User: A histidine flanked by a proline and a phenylalanine marks this site on pseudoazurin, a copper protein from Devosia. Which edits suit a 67-residue minibinder against it?

Target sequence: MSTLAFGGAAVAQSVGTEHRVQMLNKDGEGRRMQFEPAFLKIAPGDTVIFVPTDKGHNSEIIADALPAGGEGWKGKINEEISVTLTAEGLYGYKCLPHFGMGMVGLIQVGEDISNMQAIQEAKLPPKAADRMEELLQQVG

Starting binder: DEVEYDNSNFDAEVFREQYEELYEEFGGNPEEFREFLYEYLYEIRRVGDEELYRFLRRVVRDFLREI

Model: That histidine is target His98, in a loop beside Leu96 and Pro97, with Met101 just beyond. The binder faces the site with three helices and their adjoining loops. All structures and outcomes here are model predictions rather than measurements. Each design is compared with the reference, the best binder so far.

User: What does Gln18Lys/Leu37Tyr do, in helices 1 and 2?

Model: Predicted affinity falls, and no reliable pose emerges. Binder Gln18 hydrogen-bonds to target Asn25, His98 and the Lys55 backbone, and rests against Met33. Lysine cannot accept hydrogen bonds as an amide does, which may matter, although Leu37, with no steady target contact, changes too.

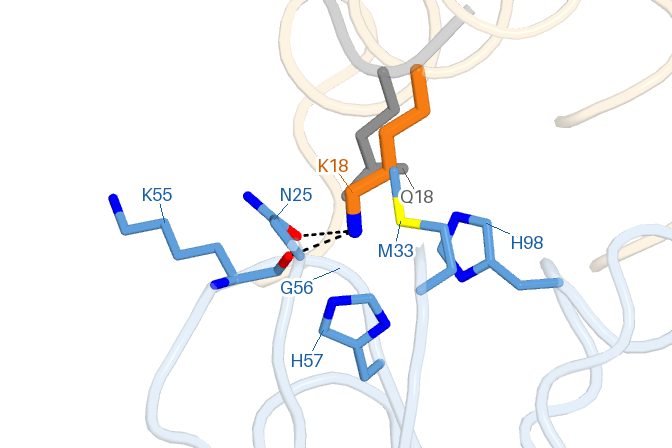
Gln18Lys near target Asn25, Lys55 and His98, with the old side chain gray, the new one orange and target residues blue. Here and below, any dashes link polar atoms that lie close in one sampled model; a bond that most other predictions lack is treated as absent in the text.

User: And Leu37Gln/Leu56Phe, in helices 2 and 3?

Model: The calculation disfavors it, leaving its placement uncertain. Binder Leu56 touches target Pro97 in the reference. A ring could crowd that spot, or a polar residue at 37 could unsettle the helices.

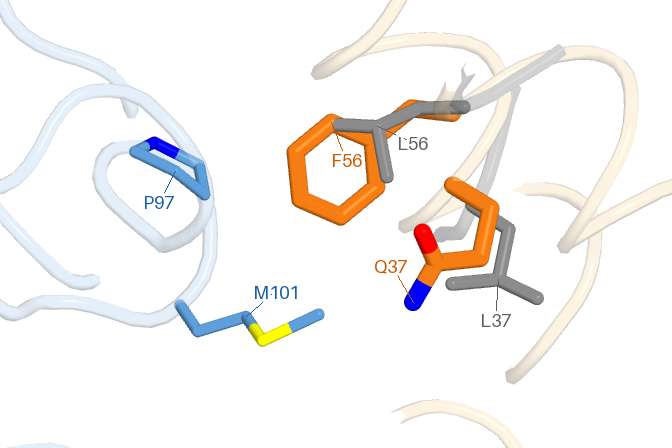
Leu37Gln/Leu56Phe overlaid on the reference pose, near target Pro97 and Met101.

User: What about Glu43Leu alone, in helix 2?

Model: It is superior by the score and becomes the reference. Both side chains lie against target Pro125, but leucine probably suits that nonpolar ring better than a charged group does.

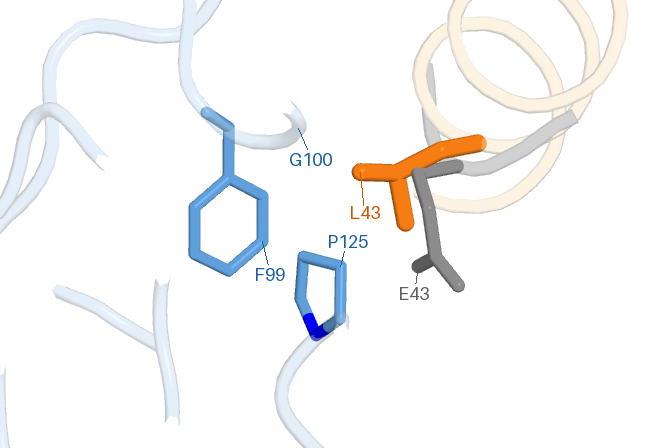
Glu43Leu beside target Phe99, Gly100 and Pro125.

User: How does Glu2Thr/Gln18Phe/Glu25Ser fare?

Model: Predicted affinity falls sharply, with no dependable pose. Phenylalanine cannot make binder Gln18's hydrogen bonds, and serine cannot keep the salt bridge from Glu25, in helix 1, to target Arg32. Binder Glu2, near the chain's start, only grazes target Lys76.

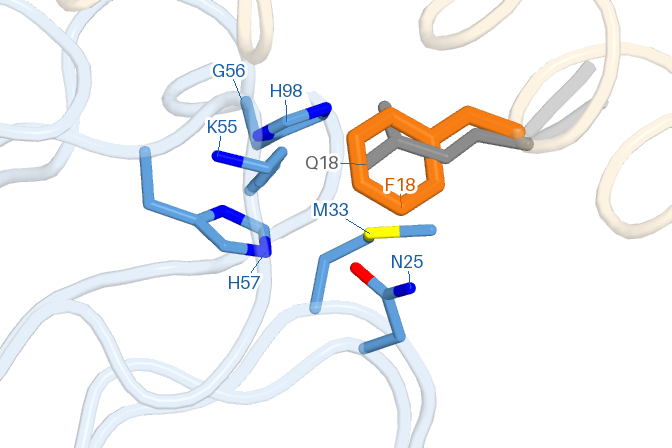
Gln18Phe overlaid on the reference pose, near target Asn25, Met33 and His98.

User: Gln18Thr/Glu25Gln/Tyr40His uses all polar replacements. What happens?

Model: This design is far inferior by the score and cannot be placed reliably. Threonine is probably too short for Gln18's partners, and position 25 loses its charge. Binder Tyr40, in helix 2, also gives up a phenol that hydrogen-bonds to the target's Pro97 backbone and touches Met101.

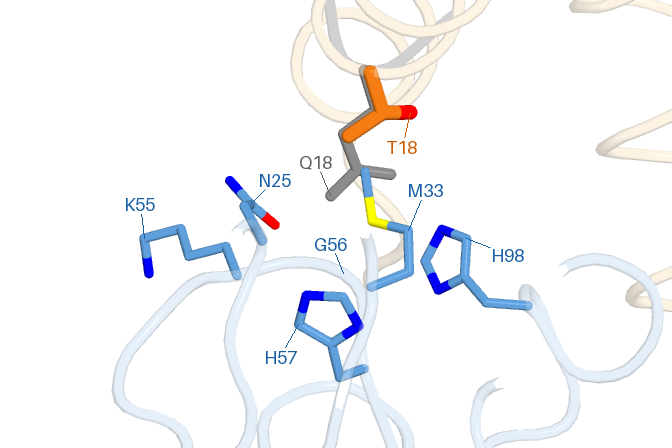
Gln18Thr overlaid on the reference pose, near target Asn25, Lys55 and His98.

User: And Asp1Leu/Glu21Arg/Glu25Met?

Model: The calculation strongly disfavors it and settles on no pose. Binder Asp1 has no steady contact, but both helix 1 glutamates pair with target Arg32. Removing them and adding a positive charge plausibly turns attraction into repulsion.

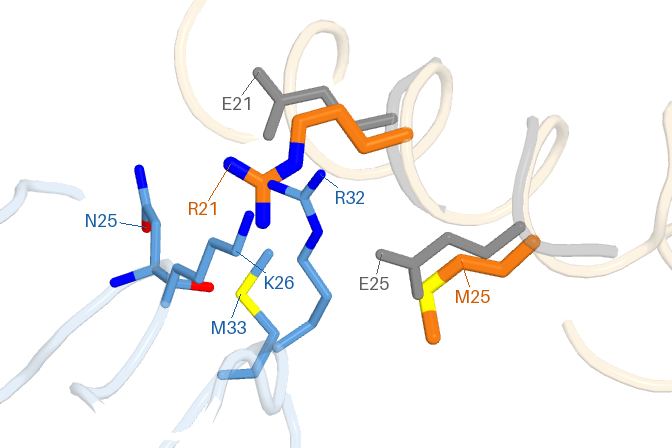
Glu21Arg/Glu25Met overlaid on the reference pose, near target Arg32 and Met33.

User: What comes of Ile44Asp/Leu56Phe?

Model: Predicted affinity drops steeply, and the pose is uncertain. Binder Ile44, in helix 2, sits against target Leu96, a poor neighbor for a carboxylate. The phenylalanine at 56, where leucine meets target Pro97, may contribute.

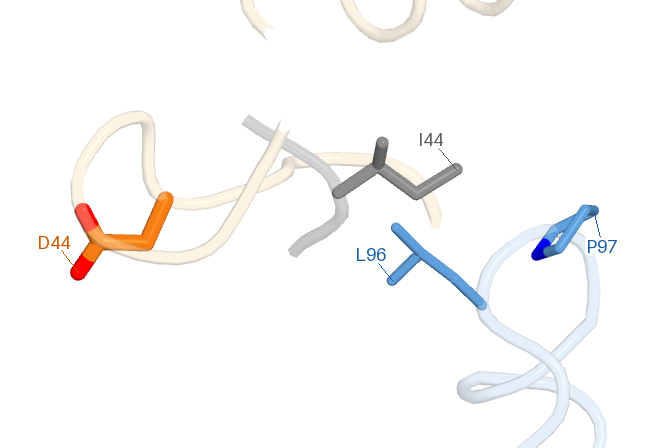
Ile44Asp overlaid on the reference pose, near target Leu96 and Pro97.

User: How about Ile44Val/Val47Ile, both in helix 2?

Model: It is far inferior by the score, without a trustworthy pose. Both original residues touch target Leu96. The edits merely shift a methyl group between them, and the contacts do not explain so large an effect.

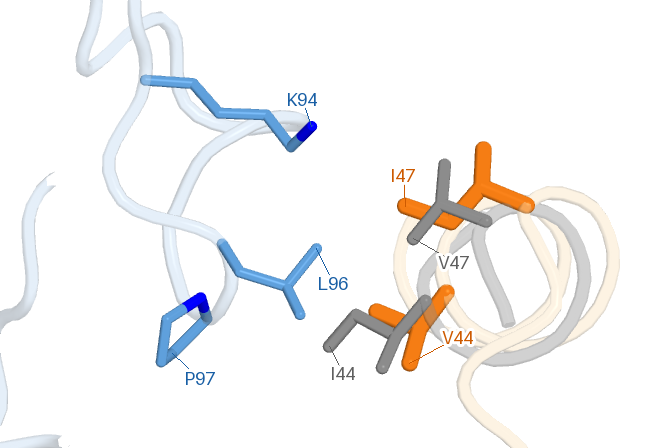
Ile44Val/Val47Ile beside target Lys94, Leu96 and Pro97.

User: And Tyr40Gln/Val47Phe, in the same helix?

Model: Predicted affinity rises sharply, making this the reference. Binder Gln40 lies against target Gly100 and Met101, without tyrosine's hydrogen bond to Pro97. Phe47 trades valine's contact with target Leu96 for Phe99, Lys123 and Pro125, and its backbone hydrogen-bonds to Lys94. Binder Ile44 now reaches target Pro97 as Leu56 leaves it, and binder Asn9 gains a backbone hydrogen bond to target Asn78. The ring's wider reach may help, but neither edit appears alone.

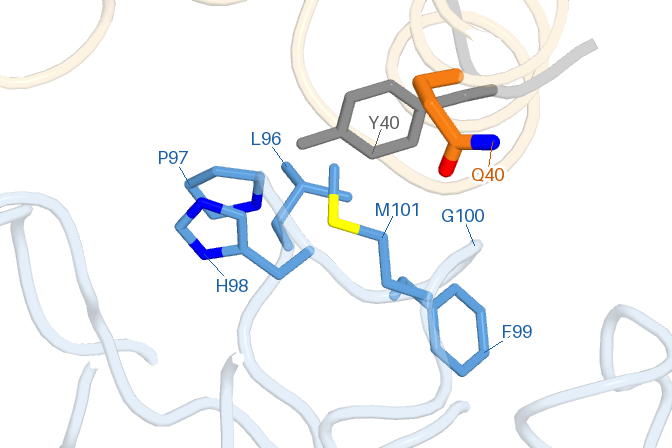
Tyr40Gln beside target Pro97, Gly100 and Met101.

User: What does Asn9Leu/Phe15Leu/Leu52Phe give?

Model: The calculation disfavors it heavily. Binder position 9, in the opening loop, loses its bond to target Asn78. In helix 1, Leu15 touches target Ile77 and Pro97, where phenylalanine covers Gly56 and Pro97. Phe52, in helix 3, keeps leucine's partners, target Leu96 and Pro97. Binder Glu21 and Leu22 lose contacts with target Arg32, suggesting that helix 1 shifts.

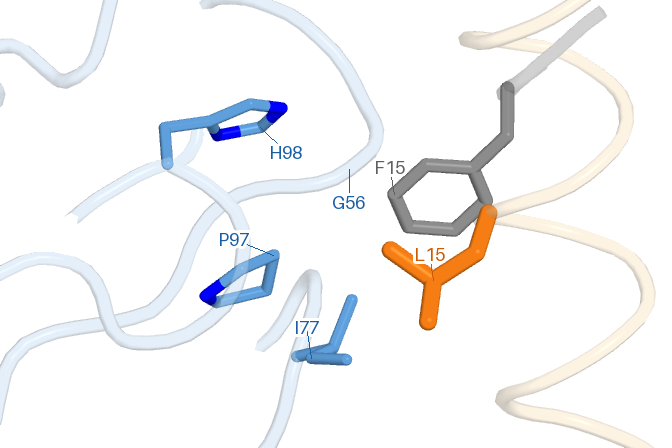
Phe15Leu beside target Gly56, Ile77 and Pro97.

User: And Gln18Ile/Phe36Pro/Leu43Gly?

Model: Predicted affinity falls a long way. Binder Ile18 only brushes glutamine's partners and makes none of its hydrogen bonds. Pro36 and Gly43 scarcely reach target Met101 and Pro125, which their predecessors rest on. Proline and glycine may also destabilize helix 2.

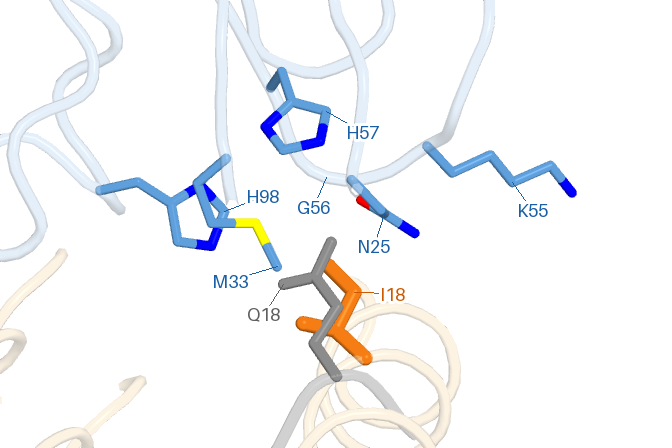
Gln18Ile beside target Asn25, Met33 and His98.

User: What about Phe10Tyr, in the opening loop?

Model: Predicted affinity is essentially unchanged, so the reference stays. Binder Tyr10 only skims target Ile77, which phenylalanine leans on, and binder Asn9 loses its bond to target Asn78. Those contacts seem to contribute little.

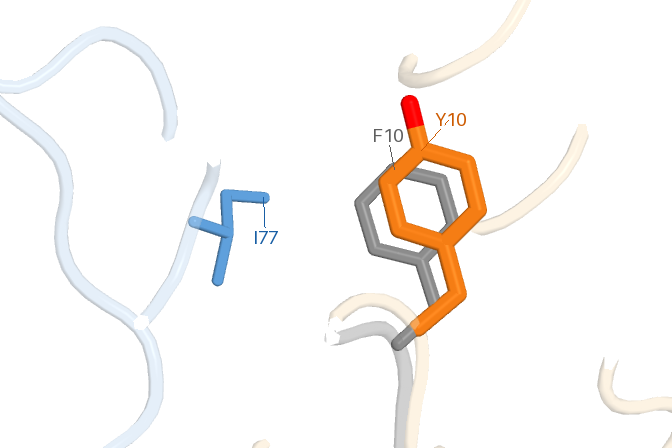
Phe10Tyr beside target Ile77.

User: How does Glu25Thr/Phe36Leu compare?

Model: It is level by the score and is not kept. Binder Thr25 loses the salt bridge to target Arg32, while Leu36 keeps target Met101 and adds Lys127. Binder Gln40 gains hydrogen bonds to the target's Leu96 and Pro97 backbone as Ile44 leaves both residues. Gains may offset losses, or Glu21 may suffice for Arg32.

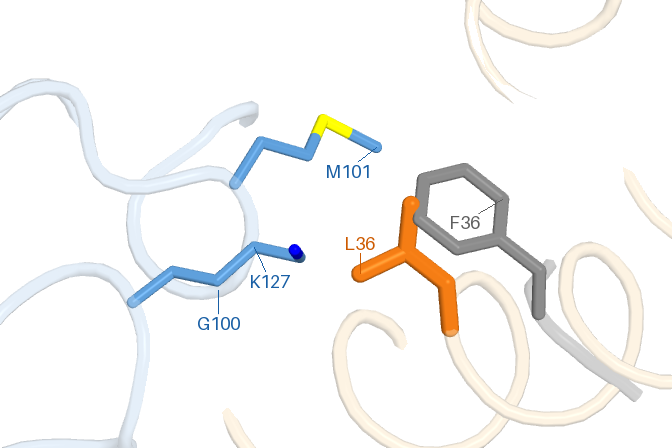
Phe36Leu beside target Gly100, Met101 and Lys127.

User: And Val14Lys/Ile44Thr/Phe47Met?

Model: This one is strongly disfavored by the calculation, with no credible pose. Binder Val14, in helix 1, touches target Lys55, so lysine there could be repelled. Threonine brings polarity toward target Leu96 and Pro97, and methionine removes the ring facing Phe99 and Pro125. Any of these could contribute.

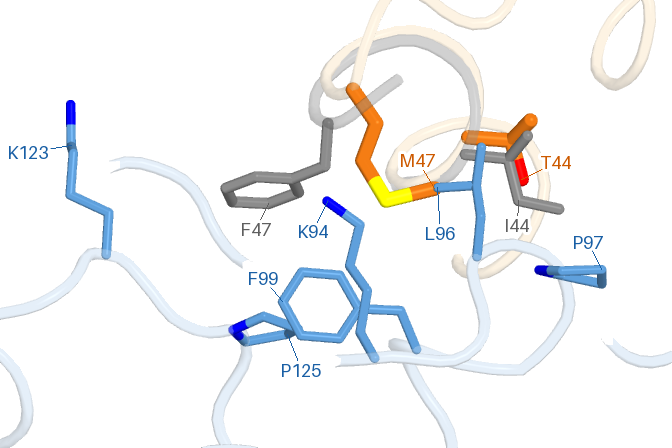
Ile44Thr/Phe47Met overlaid on the reference pose, near target Leu96, Phe99 and Pro125.

User: What happens with Asn9Glu/Glu35Asp/Asp49Glu?

Model: Predicted affinity rises, and this becomes the reference. Binder Glu9 lies against target Lys76 and Ile77 instead of bonding to Asn78. Glu49, in the loop after helix 2, keeps aspartate's salt bridge to target Lys74 and also rests along that side chain. Binder Phe15 gains target Ile77, while position 35 has no steady contact either way. Long acidic side chains plausibly suit these lysines, though no single edit is isolated.

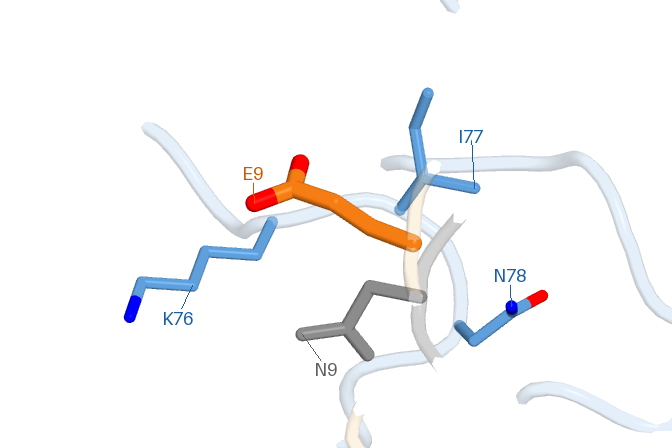
Asn9Glu beside target Lys76, Ile77 and Asn78.

User: And Glu2Gln/Phe10Glu?

Model: The calculation has no real preference, so the reference stands. Binder position 2 stays off the target, and position 10 loses a faint touch on target Ile77. Binder Asp11 replaces Ser8 in hydrogen-bonding to target Asn78, suggesting an adaptable loop.

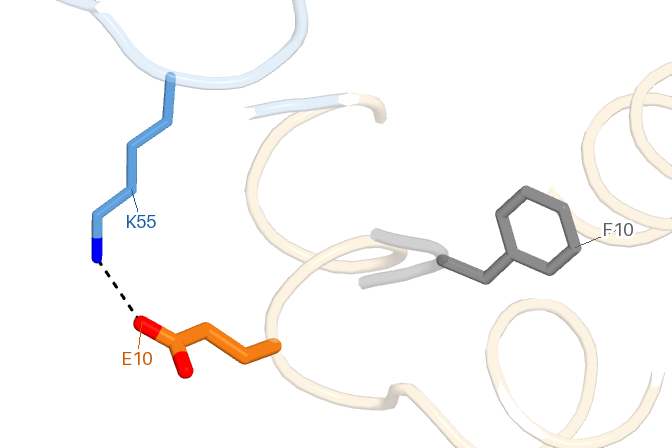
Phe10Glu near target Lys55, with the old binder overlaid on the new pose.

User: What about Glu2Gln/Val14Ile?

Model: Predicted affinity holds steady, and neither edit is carried forward. Binder Ile14 meets target Lys55 as valine does, so the extra methyl apparently adds little. Gln2 again makes no steady contact.

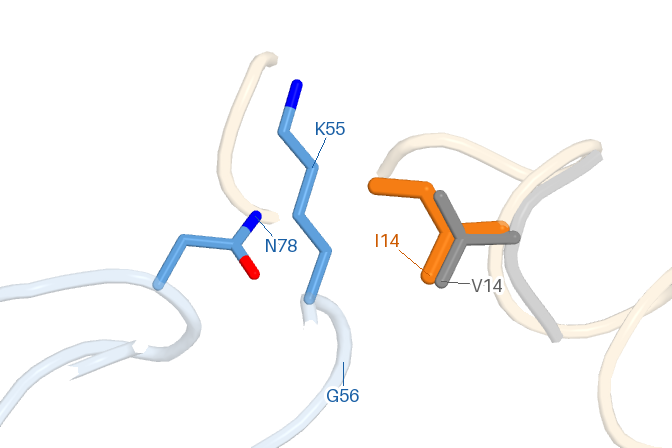
Val14Ile beside target Lys55, Gly56 and Asn78.

User: And Glu9Val/Phe15Trp?

Model: It is inferior by the score. Binder Val9 keeps target Ile77 but loses Lys76, while Trp15 retains phenylalanine's partners, target Gly56, Ile77 and Pro97. Binder Ser8 loses target Asn78, and binder Leu52 loses target Pro97. The missing charge or the bulkier ring could be responsible.

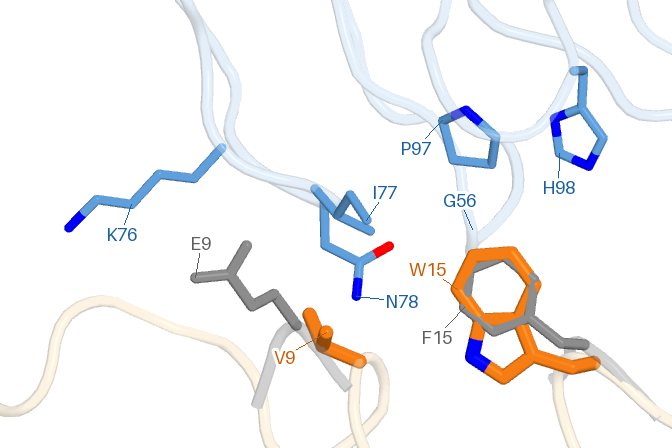
Glu9Val/Phe15Trp beside target Gly56, Lys76, Ile77 and Pro97.

User: Which design is best overall?

Model: The one carrying Asn9Glu/Glu35Asp/Tyr40Gln/Glu43Leu/Val47Phe/Asp49Glu. It is far superior to the start by the score, with a confidently modelled interface.

Final binder: DEVEYDNSEFDAEVFREQYEELYEEFGGNPEEFRDFLYEQLYLIRRFGEEELYRFLRRVVRDFLREI

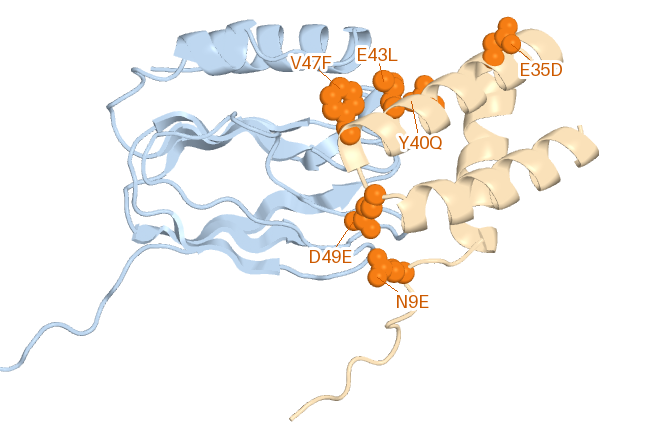
The final complex, with the target pale blue, the binder pale orange and side chains differing from the start as orange spheres.

User: So what does this target want from a binder?

Model: The predictions favor nonpolar coverage in the middle: binder Phe15, Ile44 and Leu52 around target Pro97, Leu22 and Phe36 on target Met101, Leu43 on target Pro125, and Phe47 on target Phe99 and Pro125. Among the polar positions, they favor binder Gln18, whose amide reaches target Asn25 and His98, and Gln40, paired with Phe47. At the rim, they favor acids facing basic residues: binder Glu21 and Glu25 by target Arg32, Glu9 by target Lys76, and Glu49 by target Lys74. Binder positions 2 and 10 look tolerant, and 14, 25 and 36 allow some variation.

The predictions argue against replacing binder Gln18 or Phe15, shrinking or polarizing Ile44, putting positive charges opposite target Arg32 or Lys55, and placing proline or glycine in helix 2. These cautions come from combined edits, so each is an inference.